Q: The target is a contact-dependent growth inhibition immunity protein from Microbulbifer: MNKKYPALFNLLAGSFYQCWYEYDHRSSDEILYDSISQSTDEEIFLALKEVEKIISSAGSDADFGKILGRDIGCNYNPSDDGLSNLDWLLKVKRVLEERRKENGQVHK

The starting binder is a nanobody: EVKLVESGGGLVQPGGSLRLSCAASGSISSFVEMGWYRQTPGKQRDLVADIFSDGSTIYGDSVKGRFTISRDNTKNTVYLQMNSLKPEDTAVYYCYGPSRGFRFYWGQGTQVTVSS

Where do they meet?

A: On a mostly helical surface, including target D29 to S37 and D81 to E102. Numbering is sequential along each chain, with no antibody scheme. None of these binders has been made or tested; structures and binding effects alike are computed. Each variant builds on the best design so far, the template.

Q: Binder S99, in CDR3, grazes target E102. Is S99H predicted to strengthen or weaken binding?

A: It is predicted to strengthen it, and joins the template. Histidine finds no steady partner, so the benefit may be indirect: binder R45 now rests against target S27, while binder R100 eases away from target E102.

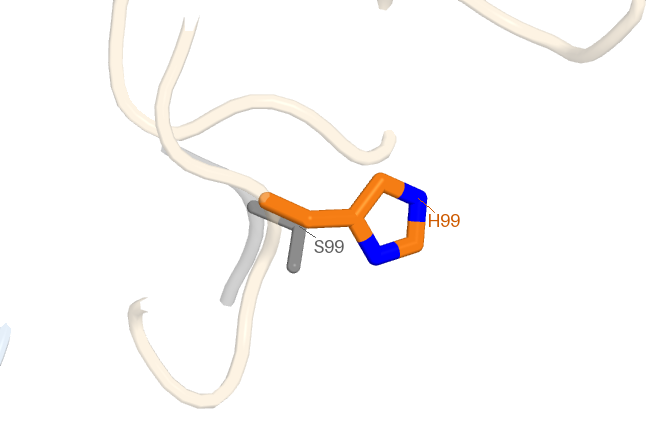
S99H, with the old side chain gray and the new orange; target residues, otherwise blue, are too distant to appear. These views use one predicted model apiece and draw its polar contacts as dashes; the description keeps to bonds found in a majority of the models.

Q: Binder E33, in CDR1, packs against and hydrogen-bonds to target Y33 and salt-bridges target K91. Binder Y59 in CDR2 and R100 in CDR3 only brush the surface. Does E33D+Y59R+R100K cost us anything?

A: Yes, much of the predicted binding is lost, and no reliable pose emerges. The shorter aspartate may miss glutamate's partners, but the changes cannot be separated.

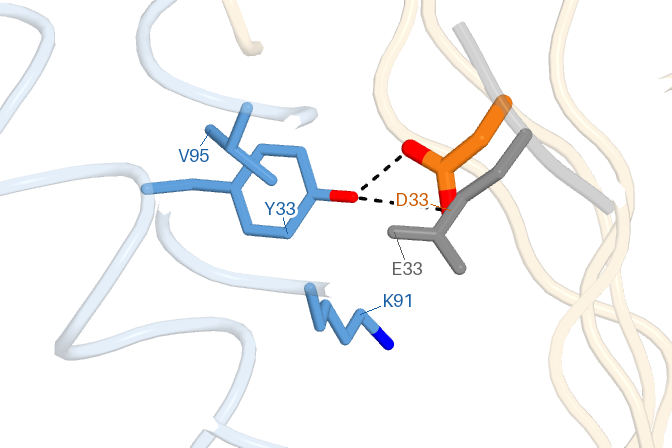
E33D beside target Y33, K91 and V95.

Q: Binder F104, in CDR3, lies against target D29, E30 and Y33. How does F104L change binding?

A: It sharply erodes predicted binding, leaving the binder's placement uncertain. This template may depend on the broad ring to cover that patch.

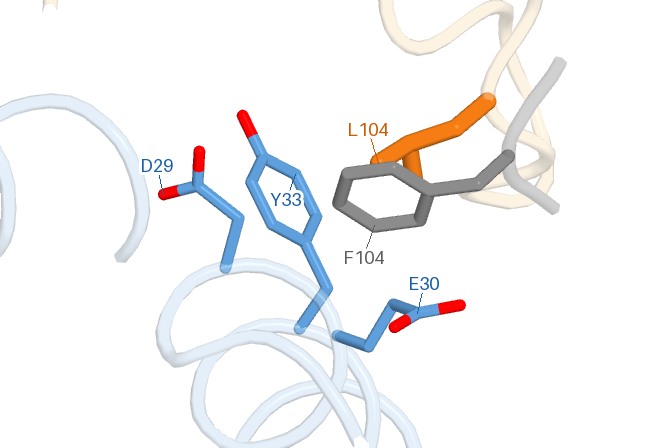
F104L beside target D29, E30 and Y33.

Q: Binder P98, in CDR3, touches target Y33, as do binder E33 and F104. Tell me if E33D+P98I+F104A compromises binding.

A: Yes, predicted binding is compromised, with no dependable pose. Disturbing several neighbours of the same tyrosine at once is a plausible cause.

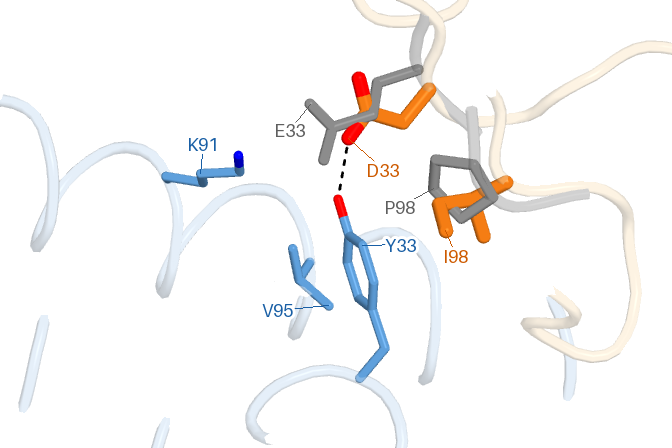
E33D and P98I near target Y33, K91 and V95.

Q: Imagine only E33A, at the glutamate that bonds to target Y33 and K91. How would affinity compare?

A: Predicted affinity is higher, and this becomes the template. Alanine merely skims target Y33, and binder V32 stops packing there, but binder S53 gains a hydrogen bond to target E98, which binder F102 now also touches. Burying a glutamate on this acid-rich surface may cost more than its bonds repay.

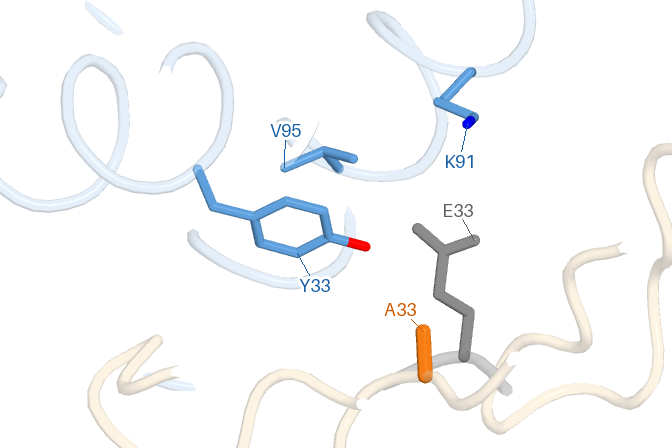
E33A beside target Y33, K91 and V95.

Q: With alanine in place, binder F104 still covers target D29, E30 and Y33. Does F104L strengthen or weaken binding here?

A: It is predicted to weaken it. Leucine keeps target E30 and Y33 but loses D29, perhaps because it covers less surface in this setting.

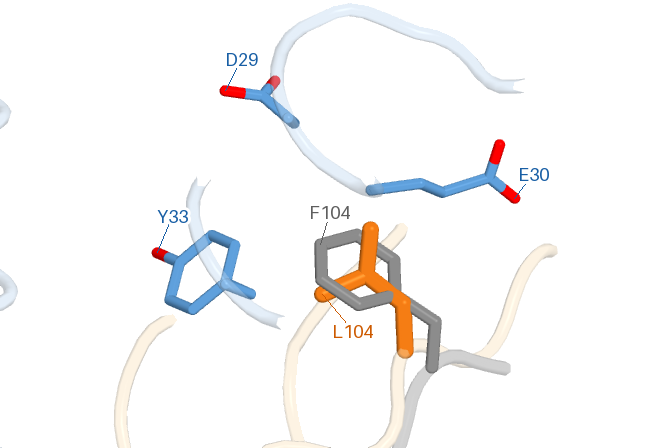
F104L with target D29, E30 and Y33.

Q: Binder F52, in CDR2, leans on target R94. Is there a cost to F52I?

A: Yes, a large predicted loss, with no trustworthy pose. A flat aromatic ring can lie along an arginine, which branched isoleucine probably cannot imitate.

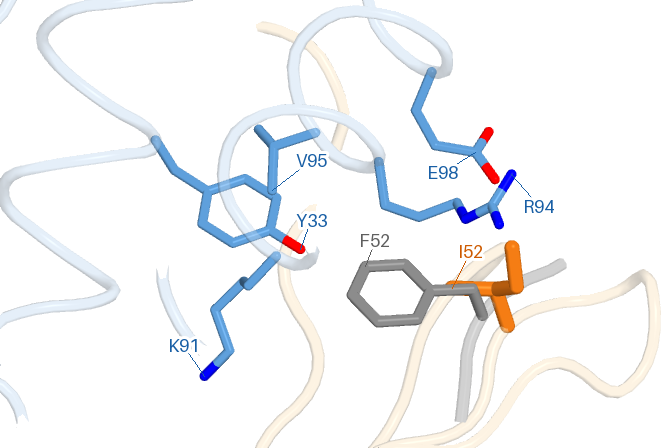
F52I overlaid on the template's pose, near target Y33, K91, R94 and E98.

Q: In CDR2, binder D54 salt-bridges target R94, which binder F52 also touches; binder P98 meets target Y33. What does F52Y+D54P+P98L do?

A: It severely erodes predicted binding, and the complex is unresolved. Proline removes a charge and constrains the backbone, though either larger side chain could also be responsible.

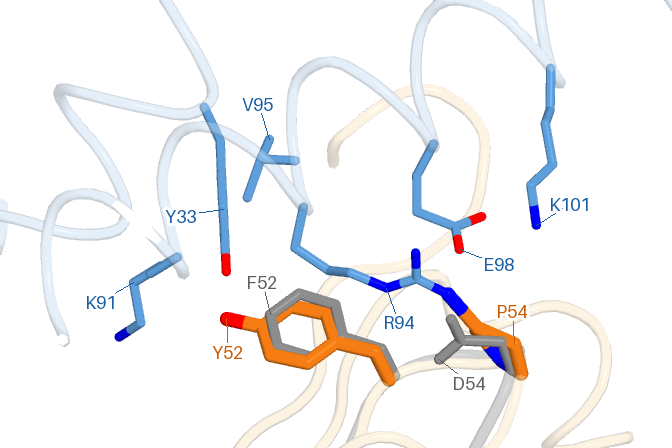
F52Y and D54P near target Y33, K91, R94 and E98.

Q: Binder D50, in CDR2, pairs with target K91 near the like-charged D29. In CDR3, the G101 backbone bonds to target E102, and binder F102 nestles among target Y33, I36, S37, V95, E98 and R99. Does D50T+G101F+F102L compromise binding?

A: Yes, badly in the prediction, which yields no firm pose. The lost charge, lost glycine flexibility and smaller filling for that hollow could each contribute.

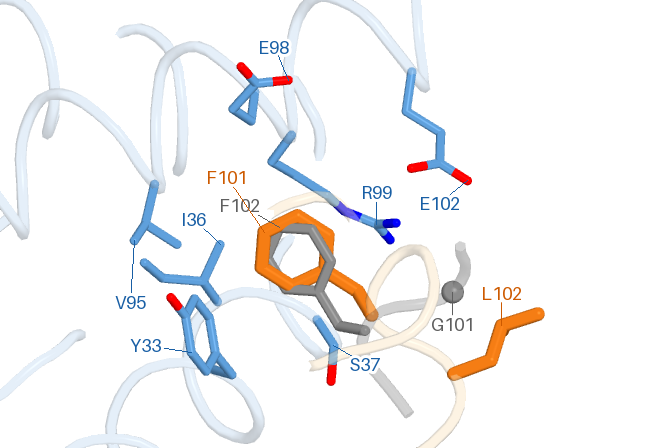
F102L and G101F among target Y33, I36, V95, R99 and E102.

Q: Binder A33 skims target Y33, binder I58 in CDR2 rests on target L90 and K91, and binder G101 bonds to target E102. How would A33W+I58K+G101E compare in affinity?

A: It is predicted to be far lower, without a credible pose. Tryptophan may crowd the interface, while lysine and glutamate would each approach a like charge.

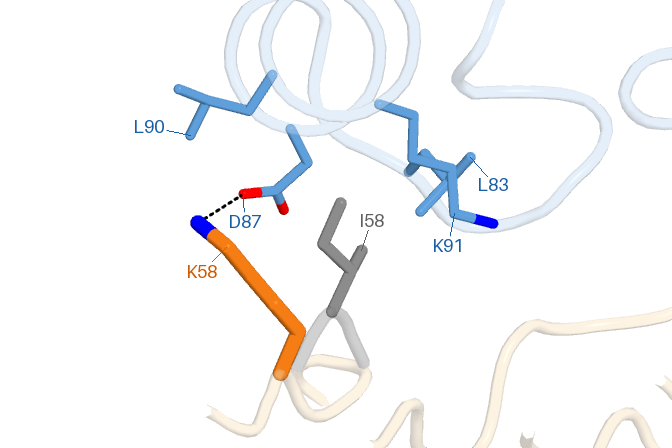
I58K beside target L83, D87, L90 and K91.

Q: Binder P98 sits against target Y33. Is P98F alone expected to strengthen or weaken binding?

A: It is expected to weaken it greatly, and no clear arrangement emerges. Proline probably supplies both a compact fit and a useful bend in CDR3.

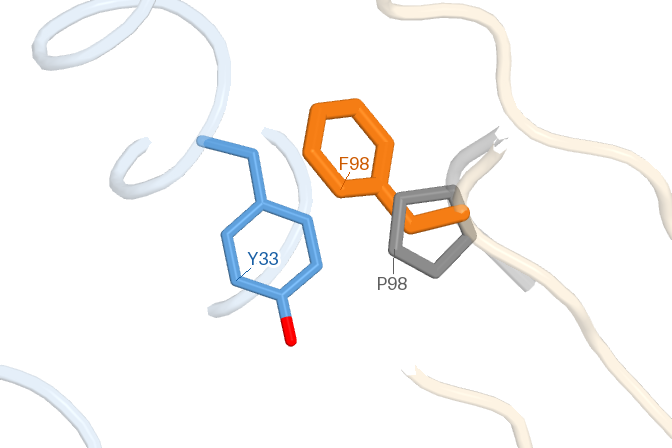
P98F beside target Y33.

Q: Binder Y59 brushes target L83 and D87, binder R100 grazes target E102, and binder F104 covers target D29, E30 and Y33. Does Y59W+R100K+F104L cost us binding?

A: No, it gains predicted binding, and all three changes enter the template. Leucine now keeps the ring's partners, while tryptophan and lysine make only glancing contact. Binder Y37 gains packing against target D81, and binder D50 escapes its closeness to target D29, although binder Y96 and W106 lose hydrogen bonds to target D29 and E30. A small repositioning may accommodate leucine, unfavorable on its own, but no single change earns the credit.

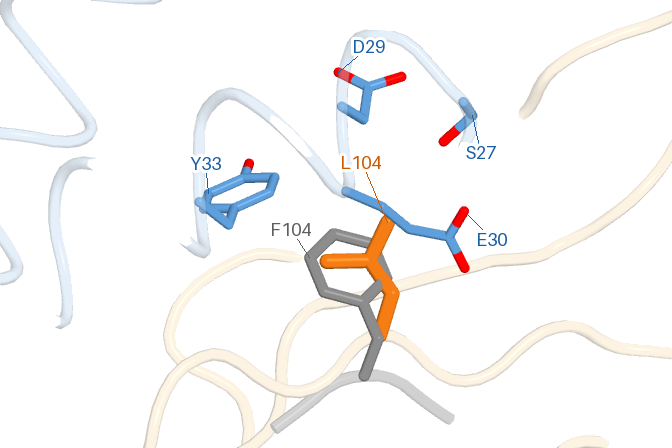
F104L with target S27, D29, E30 and Y33.

Q: Binder R103, in CDR3, has no lasting target contact. Briefly, how does R103I change binding?

A: It erodes predicted binding heavily, leaving no reliable pose. Contacts do not explain this; arginine may support the loop's shape or offset the target's negative charge.

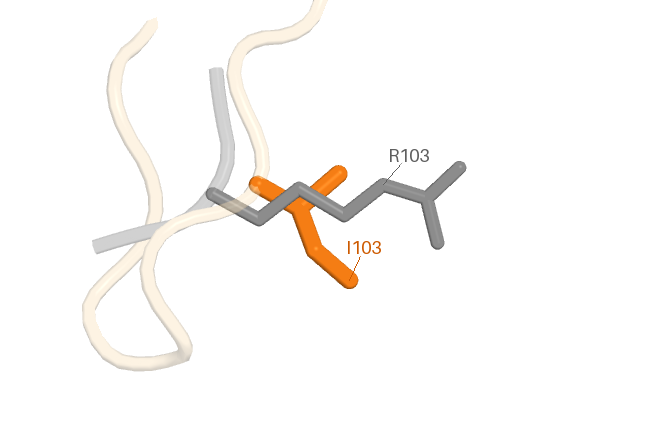
R103I overlaid on the template's pose, with no target residue near enough to draw.

Q: Binder S53, in CDR2, hydrogen-bonds to target E98 and K101, including a backbone bond to E98. Tell me if S53E compromises binding.

A: Yes, the predicted damage is large, and the placement becomes uncertain. Glutamate is probably too long for serine's bonding geometry and may repel target E98.

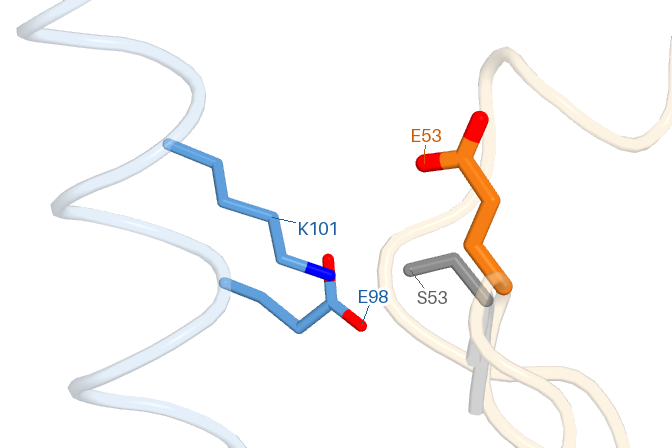
S53E overlaid on the template's pose, beside target E98 and K101.

Q: Binder V32, in CDR1, touches target E98, binder P98 meets target Y33, and binder K100 grazes target E102. Picture V32I+P98L+K100R: how does affinity compare?

A: Modelled affinity is much lower. The new residues keep those partners, but target E98 loses its backbone bond with binder S53 and its packing with binder F102, and binder Y96 loses a hydrogen bond to target K91. Extra bulk may nudge neighbouring contacts apart.

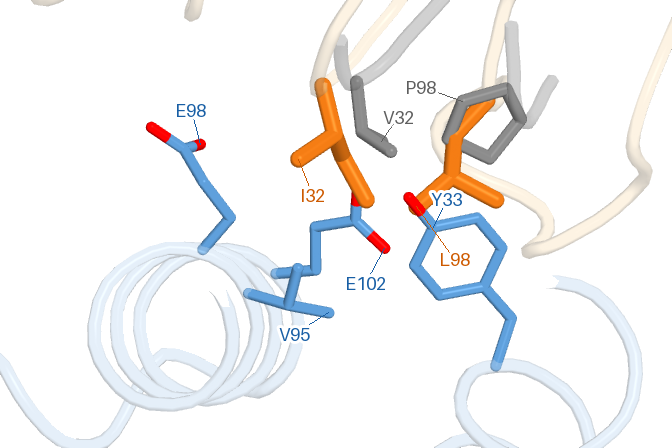
V32I and P98L near target Y33, V95, E98 and E102.

Q: Binder H99 has no steady partner on the target. Does H99D strengthen or weaken binding?

A: It is predicted to strengthen it, and is carried into the template. Aspartate also lacks a steady partner, but binder V32 now reaches target E102. As with histidine, an indirect effect on the loop seems plausible.

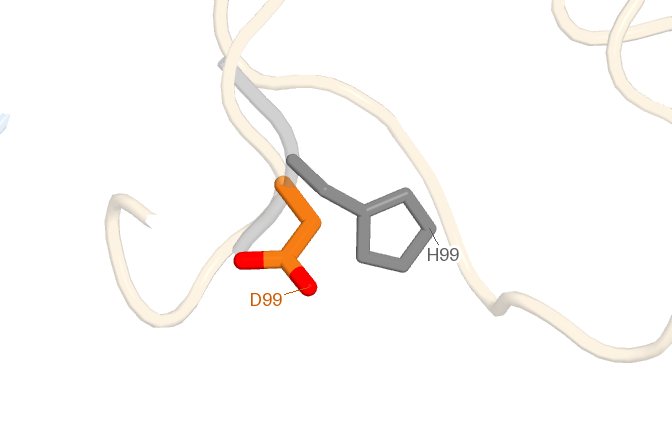
H99D, with no target residue near enough to draw.

Q: Binder F52 leans on target R94, binder S53 bonds to target E98 and K101, and binder F102 fills the hollow by target I36 and V95. Does F52V+S53H+F102Y cost anything?

A: Yes, predicted binding falls steeply, with no convincing pose. Valine removes a ring, histidine enlarges a small polar residue, and tyrosine may bury a hydroxyl; any could matter.

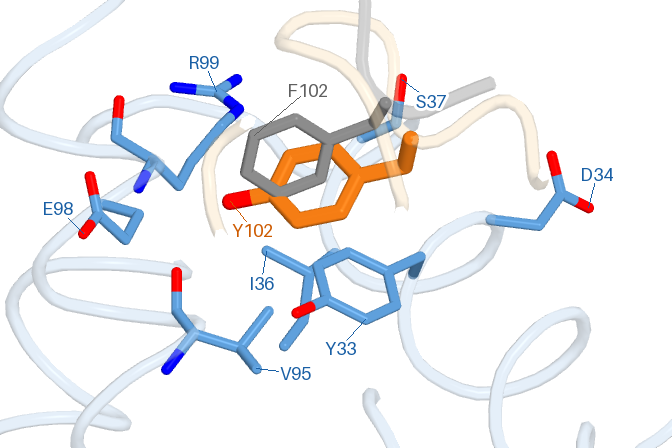
F102Y overlaid on the template's pose, among target Y33, I36, S37, V95 and R99.

Q: Binder S56, in CDR2, touches and hydrogen-bonds to target R94. What does S56N do to binding?

A: It leaves predicted binding about as is, and the template stays. Asparagine keeps the packing without the hydrogen bond, suggesting that bond is dispensable. Binder D54 also nears the like-charged target E98, and binder F102 loses target V95.

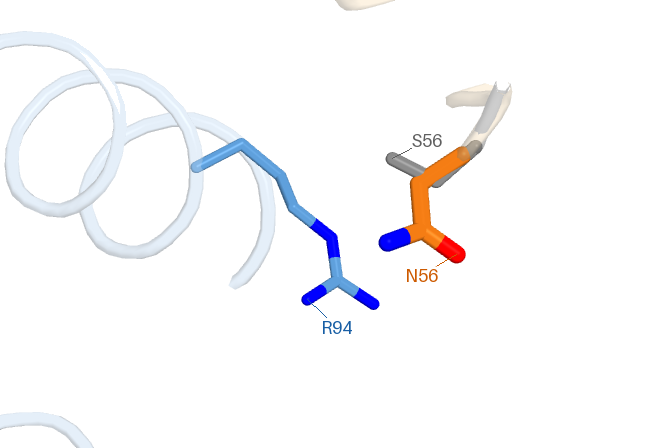
S56N beside target R94.

Q: Does P98T, replacing the binder proline against target Y33, compromise binding?

A: Yes, predicted binding is compromised. Threonine still meets the tyrosine, and binder Y37 and D50 gain contacts with target K91. However, binder D50 approaches the acidic target D29, and binder S53 loses its bonds to target E98 and K101. Proline's rigidity may help position the wider interface.

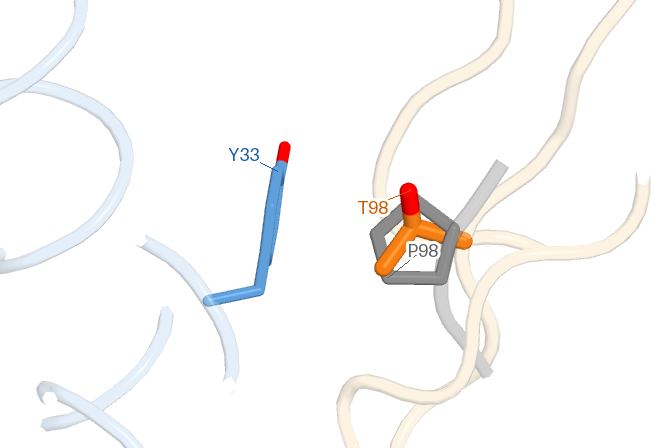
P98T beside target Y33.

Q: Which design comes out best overall?

A: The one carrying E33A+Y59W+S99D+R100K+F104L, predicted to bind far better than the start, with a confidently modelled interface: EVKLVESGGGLVQPGGSLRLSCAASGSISSFVAMGWYRQTPGKQRDLVADIFSDGSTIWGDSVKGRFTISRDNTKNTVYLQMNSLKPEDTAVYYCYGPDKGFRLYWGQGTQVTVSS

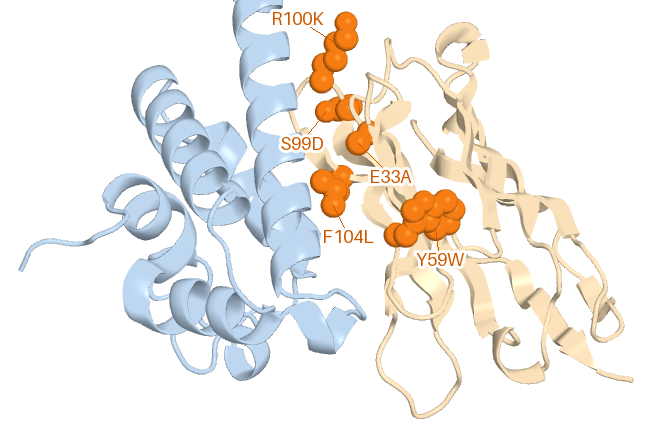
The final complex, with the target pale blue, the binder pale orange and side chains that differ from the start as orange spheres.

Q: What does this target want from a binder?

A: The predictions favor close packing around target Y33, from the binder's rigid P98, aromatic F102 and a hydrophobic residue at 104. Leucine is favored there only alongside W59 and K100, and the case for F102 rests on its contacts and on combined changes. They also favor binder F52 against target R94, small polar S53 for target E98 and K101, and alanine over glutamate at binder position 33.

Around these, the best design keeps salt bridges from binder R45, D50 and K64 to target D81, K91 and D87, respectively, and backbone bonds from binder L47 and D61 to target D81 and G82. Binder D99 and R103 are favored despite lacking steady contacts.

On the binder, the predictions argue against replacing P98, trading F52 or R103 for isoleucine, or putting glutamate at 53. Judge each change in its context, since one that lowers predicted binding alone can belong to a combination that raises it.